The target was the phosphocarrier protein HPr from the Terrabacteria group, with this sequence: MHTQKLTVVNPTGLHARPAAEFCKIAGTYQSKISLKRLGENEKEGNGKSVIAVMAMGLPKGCEIEISAEGEDEYAAVEALAELVRGGFGEI

The starting nanobody, numbered sequentially along its chain, was: QVQLQESGGGLVQPGGSLRLSCAASGFTFIDISDSWVRQAPEKGLEWVSTIFVRSGKTYYKDSVKGRFTVSRDNAKNTLYLQMNSLKPEDAAQYYCARLVYVPTSGGYSVLVLRGQGTQVTVSS

Here is the predicted structure of the unmutated complex.
């Protein structure tokens, strides 16, 4: 299992188009992918499910943890982390 | 409109080498990461290797580490896979799959592009 901790930097957060793009790319990997909101209101959900991701409440500024487990786990986490760091084209 | 063309497959004996290429044509786009995946008969799609364009980081499936090398020629926007010490288990249709974004007015779209593949056959 491979994990990276990140801060959400884009104005929309992981909602609407950014959530859809995150989950679309996550779905191309064979690894099981989970997304965790860190802090006082910790939540965890399936990183390939748009409904689960949007239900977590991941606005700009929140800290998240992306985890993947499978043969492509490092490639998966790195790709998703690059999307989050890049702000989904909103910054 | 954007097309990926794999080439370099063929028939080799166990222990042999092949170099696969994946060229892009059409729109200009910006790669985030480029991957090789493969499919053997009666099997699902299997990830082989990925290179991240900005950082240059590379990742490999365990069974190909030390034998395969993924690389890019950025001037030609071409992805390569050098395959050495080939085994019968490596025989498959090999596809390049490229994670890209296409700039738009005020933003971008994220796409996964894939070619039609090139066949690698390993037999005595």
């Amino acid at each position: 299992m491979h994990t990276q901790k990140l801060t959400v930097v884009n104005p929309t957060g992981l909602h609407a188009r950014p959530a859809a793009e995150f989950c679309k790319i996550a779905g191309t990997y064979q690894s099981k992918i989970s997304l965790k909101r860190l802090g006082e209101n910790e939540k965890e959900g399936n990183g390939k499910s748009v409904i689960a991701v949007m239900a977590m409440g991941l606005p700009k500024g929140c800290e998240i943890e992306i985890s993947a487990e499978g043969e492509d786990e490092y490639a998966a986490v790195e790709a998703l982390a690059e999307l989050v760091r890049g702000g989904f084209g909103e910054i | 409109q954007v097309q990926l063309q794999e080439s370099g497959g063929g028939l080799v004996q166990p222990g042999g080498s092949l170099r696969l290429s994946c060229a892009a044509s059409g729109f200009t786009f910006i790669d985030i990461s480029d991957s090789w995946v493969r499919q053997a008969p009666e099997k699902g799609l299997e990830w082989v290797s990925t290179i991240f364009v900005r950082s240059g980081k590379t990742y490999y499936k365990d069974s190909v580490k030390g034998r395969f090398t993924v690389s890019r020629d950025n001037a030609k926007n071409t992805l390569y896979l050098q395959m050495n010490s080939l085994k019968p288990e490596d025989a498959a249709q090999y596809y390049c799959a490229r994670l890209v974004y296409v700039p738009t007015s005020g933003g971008y779209s994220v796409l996964v592009l894939r070619g039609q593949g090139t066949q690698v056959t390993v037999s005595s």

All structures and outcomes here came from computational prediction, not measurement, and real binding may differ.

The first variant, Y59N, was predicted to bind more weakly than the starting design. Y59, in the binder's CDR2, rested against Y74 on a helix of the target. Asparagine kept that contact, and the binder's Y101 even picked up one with the target's G89, so no lost partner explained the result. Possibly a small amide covered Y74 less well than an aromatic ring did. The starting design remained the running best.

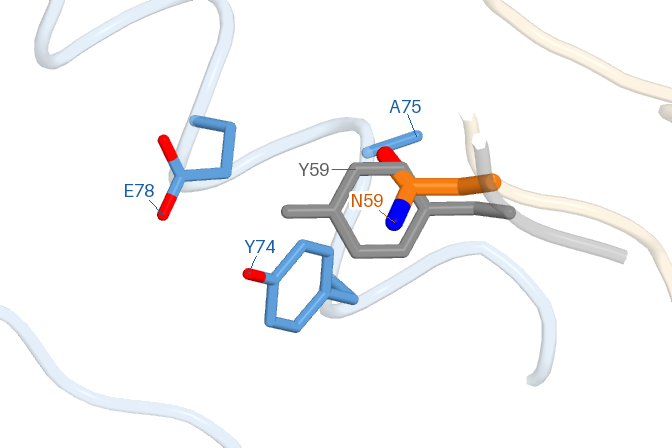
Y59N is shown with the old side chain in gray, the new one in orange, and target residues Y74, A75 and E78 in blue. These views use one predicted model apiece and draw its polar contacts as dashes; the text follows the consensus of the predictions, so the two can differ.

With L99E, in CDR3, computed binding went down sharply. The leucine had lain against the target's I25, one hydrocarbon side chain on another, and with glutamate there the nanobody could not be placed reliably on the target. We can infer that a carboxylate, which is costly to strip of water, was a poor partner for isoleucine. The leucine stayed.

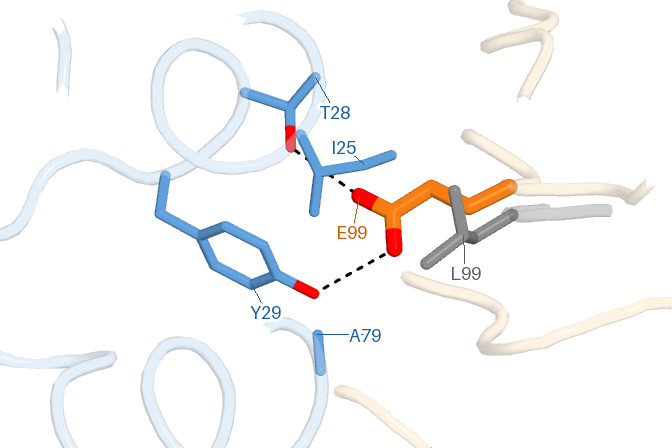
L99E is shown with target residues I25, T28, Y29 and A79.

Back in CDR2, T50L was computed to be highly unfavorable and was set aside. T50 had sat against the target's A75, while the leucine variant gave no trustworthy complex. An alanine on a helix lets a partner approach closely, so there may have been room for a short threonine and little else.

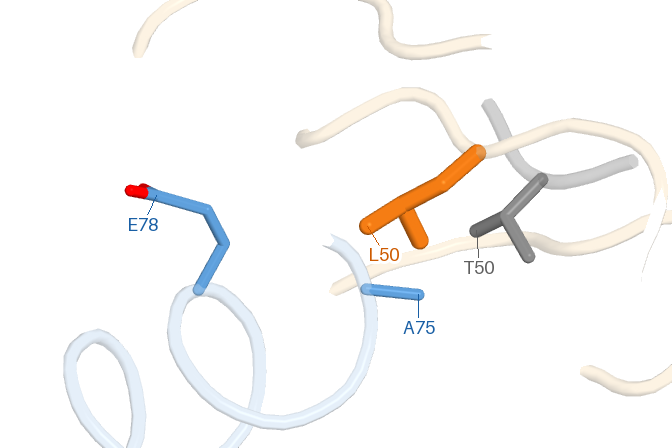
T50L is shown beside the target's A75 and E78.

At the same position, T50W was expected to be a much weaker binder than the running best. Again the threonine's contact with the target's A75 gave way to an uncertain binding arrangement. Leucine and tryptophan differ in shape, but both are larger than threonine and both lack its hydroxyl. Crowding seemed the simplest common explanation, and T50 was retained.

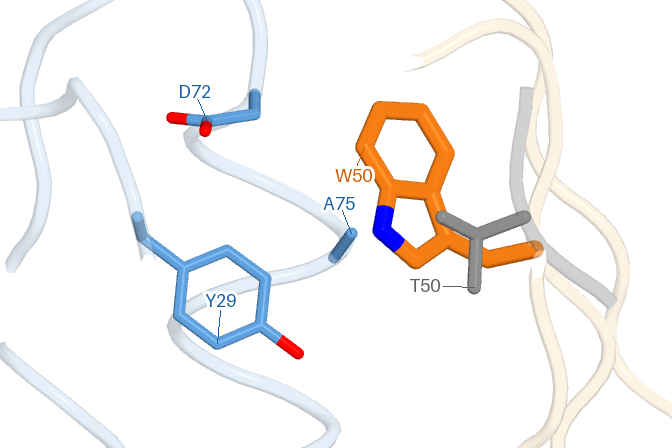
T50W is shown with Y29, D72 and A75 of the target.

The CDR3 variant S109R was predicted to bind more tightly. The serine had only grazed the target's E21, whereas the arginine lay against the target's R17. Notice that this brought like charges close together, so the contacts did not fully explain the gain. Arginines can stack their flat guanidinium groups, and nearby acidic target residues such as E21 may have offset the repulsion. S109R was carried forward as the running best.

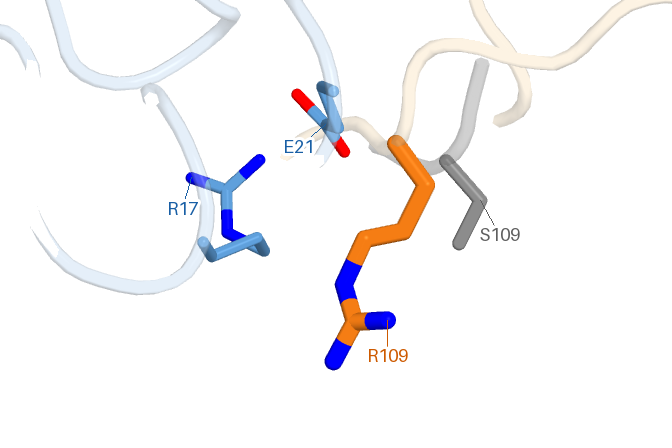
S109R is shown next to target residues R17 and E21.

On that background, F52H was expected to hurt a great deal. In CDR2, the phenylalanine had spread across the target's A75, E78 and A79. Histidine held on to E78 but lost both alanines, and a new contact between the binder's V112 and the target's I25 did not compensate. The exposed methyl groups of that helix probably suited a broad, nonpolar ring better than a smaller, polar one. F52 was kept.

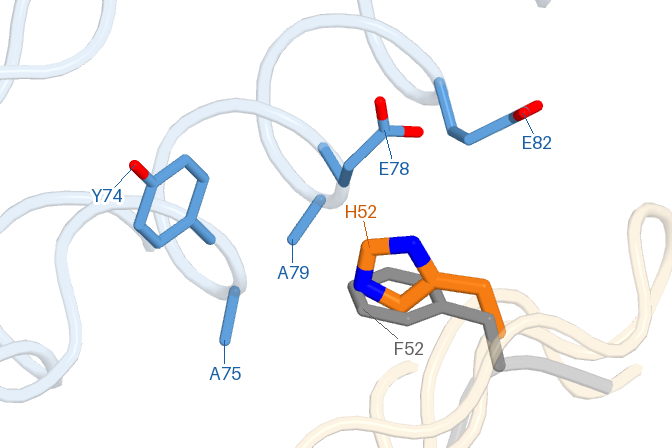
F52H is shown with target residues Y74, A75, E78, A79 and E82.

Moving to CDR1, S33F sent computed binding far down. The serine had made only glancing contact with the target's Y29 and A79, and the phenylalanine variant had no dependable position on the target. A light contact can look like an invitation to add bulk, but here the gap was probably too narrow for a ring. The running best was unchanged.

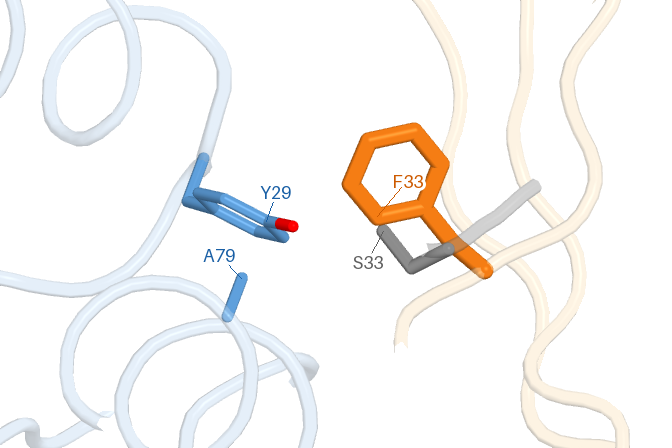
S33F is shown near the target's Y29 and A79.

Next came K57H in CDR2, which was computed to be favorable. The lysine had scarcely reached the target's E78, despite their opposite charges. Histidine both lay against E78 and hydrogen-bonded to it, and the binder's S55 and Y59 formed hydrogen bonds to that glutamate as well. Elsewhere, a backbone hydrogen bond between framework residue L45 and the target's Q30 was lost. The compact ring may have let the loop settle around E78 in a way the flexible lysine had not. The running best became K57H/S109R.

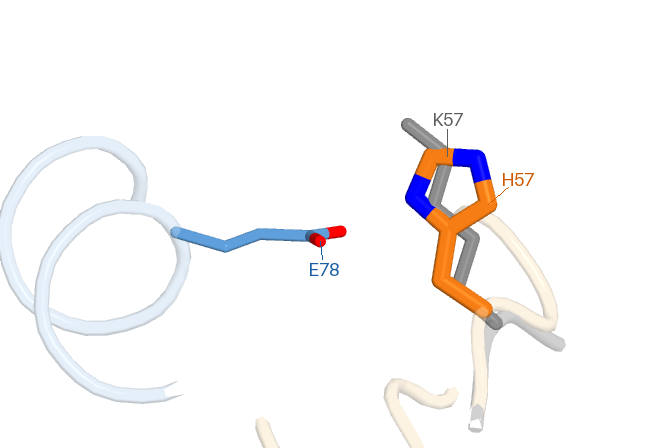
K57H is shown with the target's E78.

F52K was predicted to bind far more weakly than this new running best, and was dropped. The ring that had covered the target's A75, E78 and A79 was gone, and no credible complex emerged. You might expect lysine to suit a helix carrying glutamates, but as with histidine at this position, losing nonpolar cover over the alanines probably mattered more.

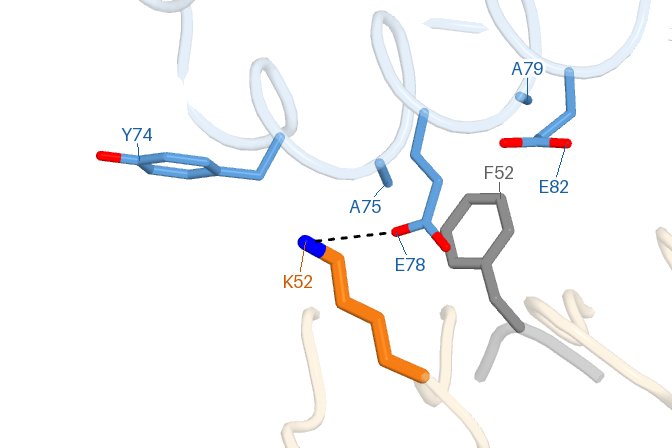
F52K is shown alongside Y74, A75, E78, A79 and E82 of the target.

With Y59S, computed binding went down steeply. By this point the tyrosine was touching the target's Y74 and A75 and hydrogen-bonding to E78, while serine only brushed Y74. The binder's S55 and H57 also lost their hydrogen bonds to E78, and H57 no longer rested on it. The binder's L45 regained its backbone bond to the target's Q30, and its R54 formed a salt bridge with the target's E82, but these were not enough. The tyrosine, which stayed, appeared to support its neighbors as well as making its own contacts.

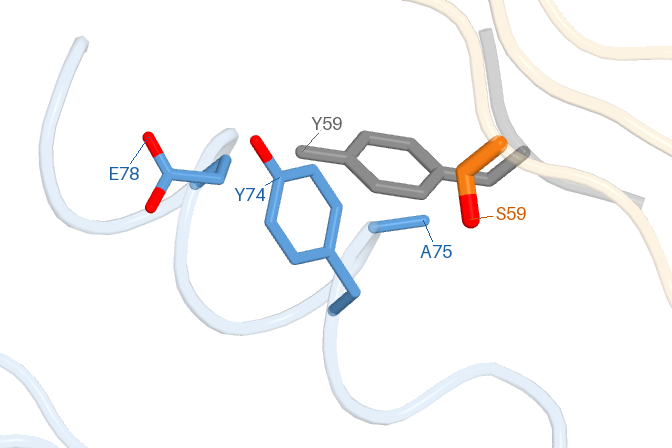
Y59S is shown with target residues Y74, A75 and E78.

Reversing a charge in CDR3, R109D was computed to be strongly unfavorable. Arginine had lain beside the target's R17, and with aspartate the placement of the nanobody became unreliable. Judged against R17 alone, a negative charge should have been attractive. Together with the original serine, this result suggested that the position benefited from a long side chain, from a positive charge near the target's E21, or from both. R109 remained.

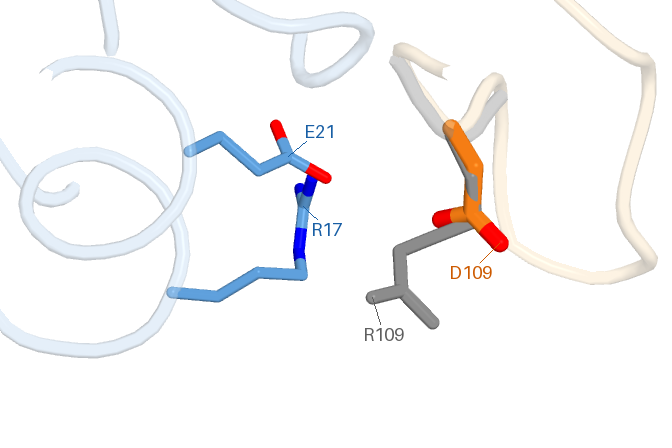
R109D is shown laid onto the earlier design's pose, with target residues R17 and E21.

The CDR1 variant S33I was expected to be a far weaker binder and was not kept. In place of serine's faint contacts with the target's Y29 and A79, there was no well-defined interface to inspect. A branched aliphatic side chain had now fared as badly as an aromatic one, which pointed to a need for something small, and perhaps polar, at this position.

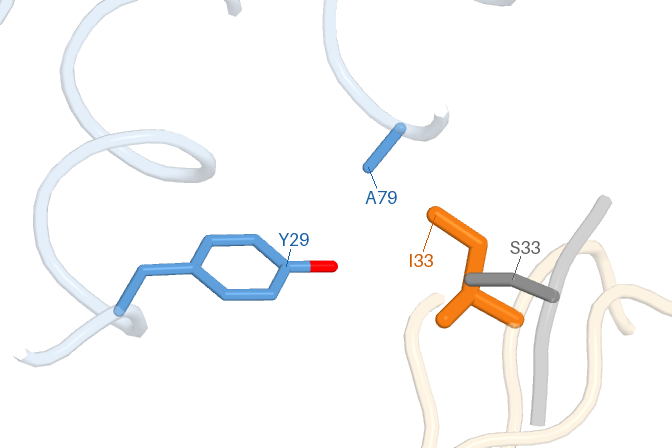
S33I is shown with Y29 and A79 of the target.

R54H, in CDR2, left computed binding essentially unchanged. In the running best the arginine only skimmed the target's E82, and histidine did the same. With so little contact on either side of the substitution, there was presumably little to lose or gain. The running best kept its arginine.

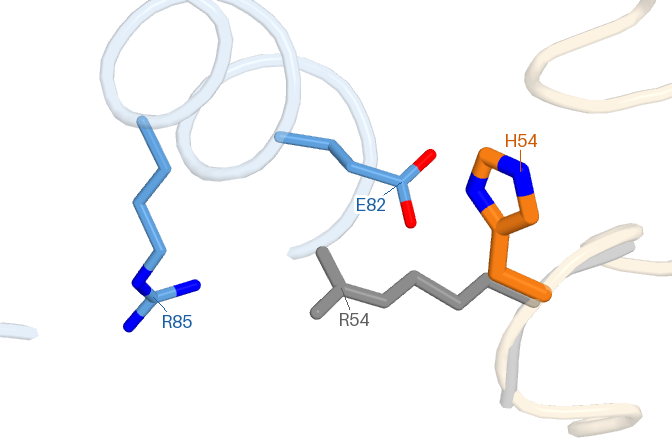
R54H is shown near target residues E82 and R85.

Y59L was expected to hurt badly. Leucine preserved the contacts with the target's Y74 and A75, but it could not supply the tyrosine's hydrogen bond to E78. The binder's S55 lost its own bond to that glutamate, and its T50 came away from the target's A75. Asparagine, serine and leucine had all fallen short here, so the position seemed to favor tyrosine's combination of a broad ring and a hydroxyl at the far end. Y59 was retained.

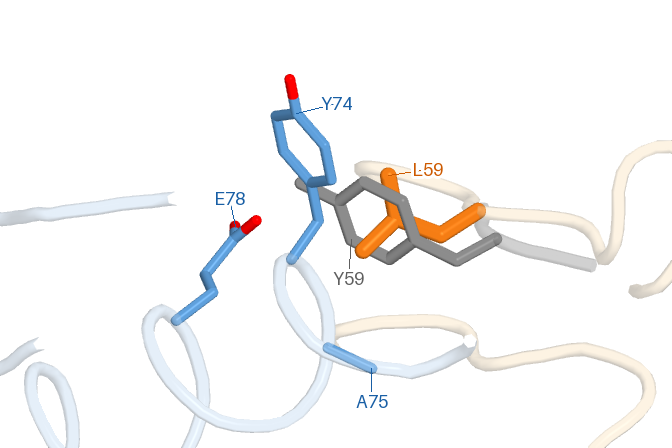
Y59L is shown beside the target's Y74, A75 and E78.

In CDR1, I32R was predicted to bind about as tightly as the running best. Isoleucine had leaned on the target's E82, and arginine made a salt bridge with it instead. The binder's L45 recovered its backbone hydrogen bond to the target's Q30, and its V112 met the target's T28. Why did that bring no net gain? The contacts did not say, although a salt bridge often repays little more than the cost of taking its charges out of water. The substitution was not carried forward.

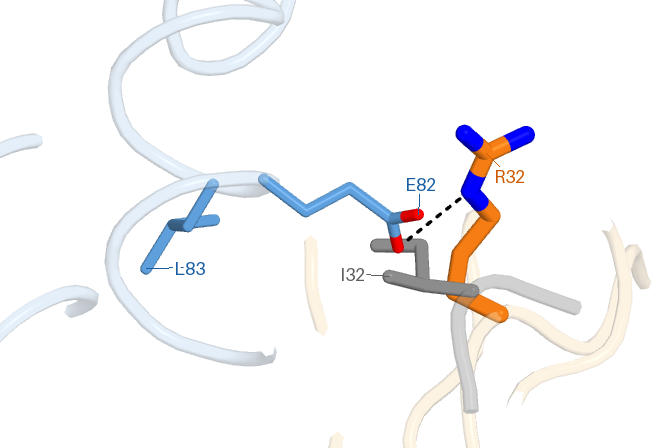
I32R is shown with target residues E82 and L83.

With S55T, in CDR2, computed binding went up. Threonine kept the hydrogen bond that serine had made to the target's E78, and the differences appeared among its neighbors. The binder's F52 extended its contact to the target's E82, while its R54 formed a salt bridge with E82 and lay against the target's R85. Threonine's extra methyl group restricts its motion, and it may have steadied the loop against the helix while preserving the hydroxyl. S55T joined the running best.

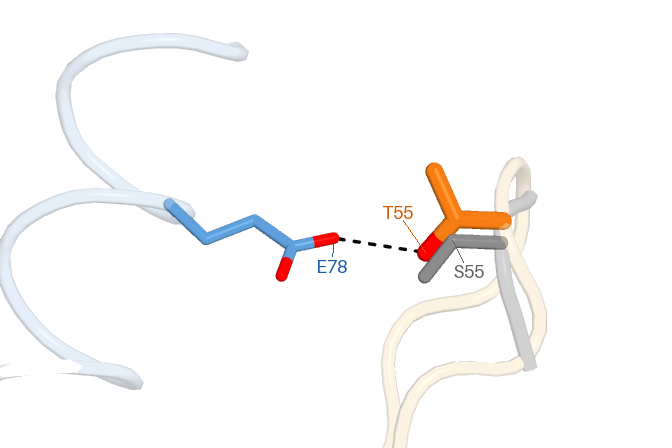
S55T is shown next to the target's E78.

That made S55T/K57H/S109R the best design overall. It was predicted to bind much more tightly than the starting nanobody, with a confidently modelled interface, and its sequence was: QVQLQESGGGLVQPGGSLRLSCAASGFTFIDISDSWVRQAPEKGLEWVSTIFVRTGHTYYKDSVKGRFTVSRDNAKNTLYLQMNSLKPEDAAQYYCARLVYVPTSGGYRVLVLRGQGTQVTVSS

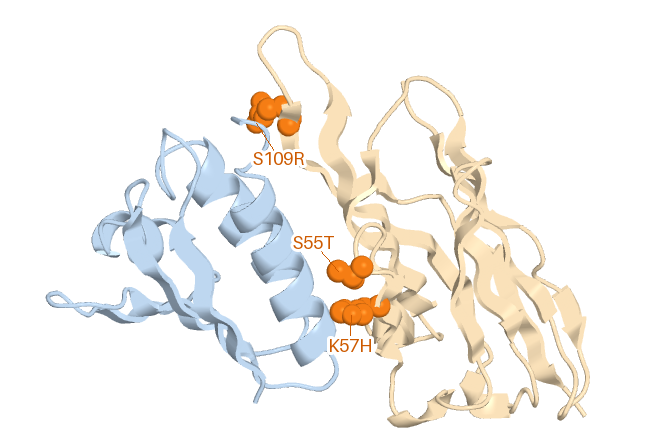
The whole final complex is shown with the target in pale blue, the binder in pale orange, and the side chains that differ from the start as orange spheres.

So what did this target want from a binder? The predictions favored a CDR2 fitted closely to the target helix that carries Y74 through R85. On the binder, that meant a nonpolar aromatic ring at 52 over the target's A75 and A79, and a short threonine at 50 beside A75. It also meant surrounding the target's E78 with hydrogen bonds from threonine at 55, histidine at 57 and tyrosine at 59, whose ring covered the target's Y74 and A75 too.

In CDR3, the predictions favored a hydrophobic leucine at 99 against the target's I25, and arginine at 109 over serine or aspartate, although R109 was not among the main contacts of the final model. Other contacts in that model were never tested by substitution. The binder's V110 met the target's E21, I25 and L83, its Y101 and Y108 rested on the target loop around G89, and its framework residues W47 and K61 engaged the target loop around E71.

Binder positions 32 and 54, near the target's E82, each tolerated the one alternative tried. What the predictions argued against was bulk at 33 or 50, negative charge at 99 or 109, a polar or charged replacement for F52, and trading Y59 for a side chain that offered only its polarity or only its packing.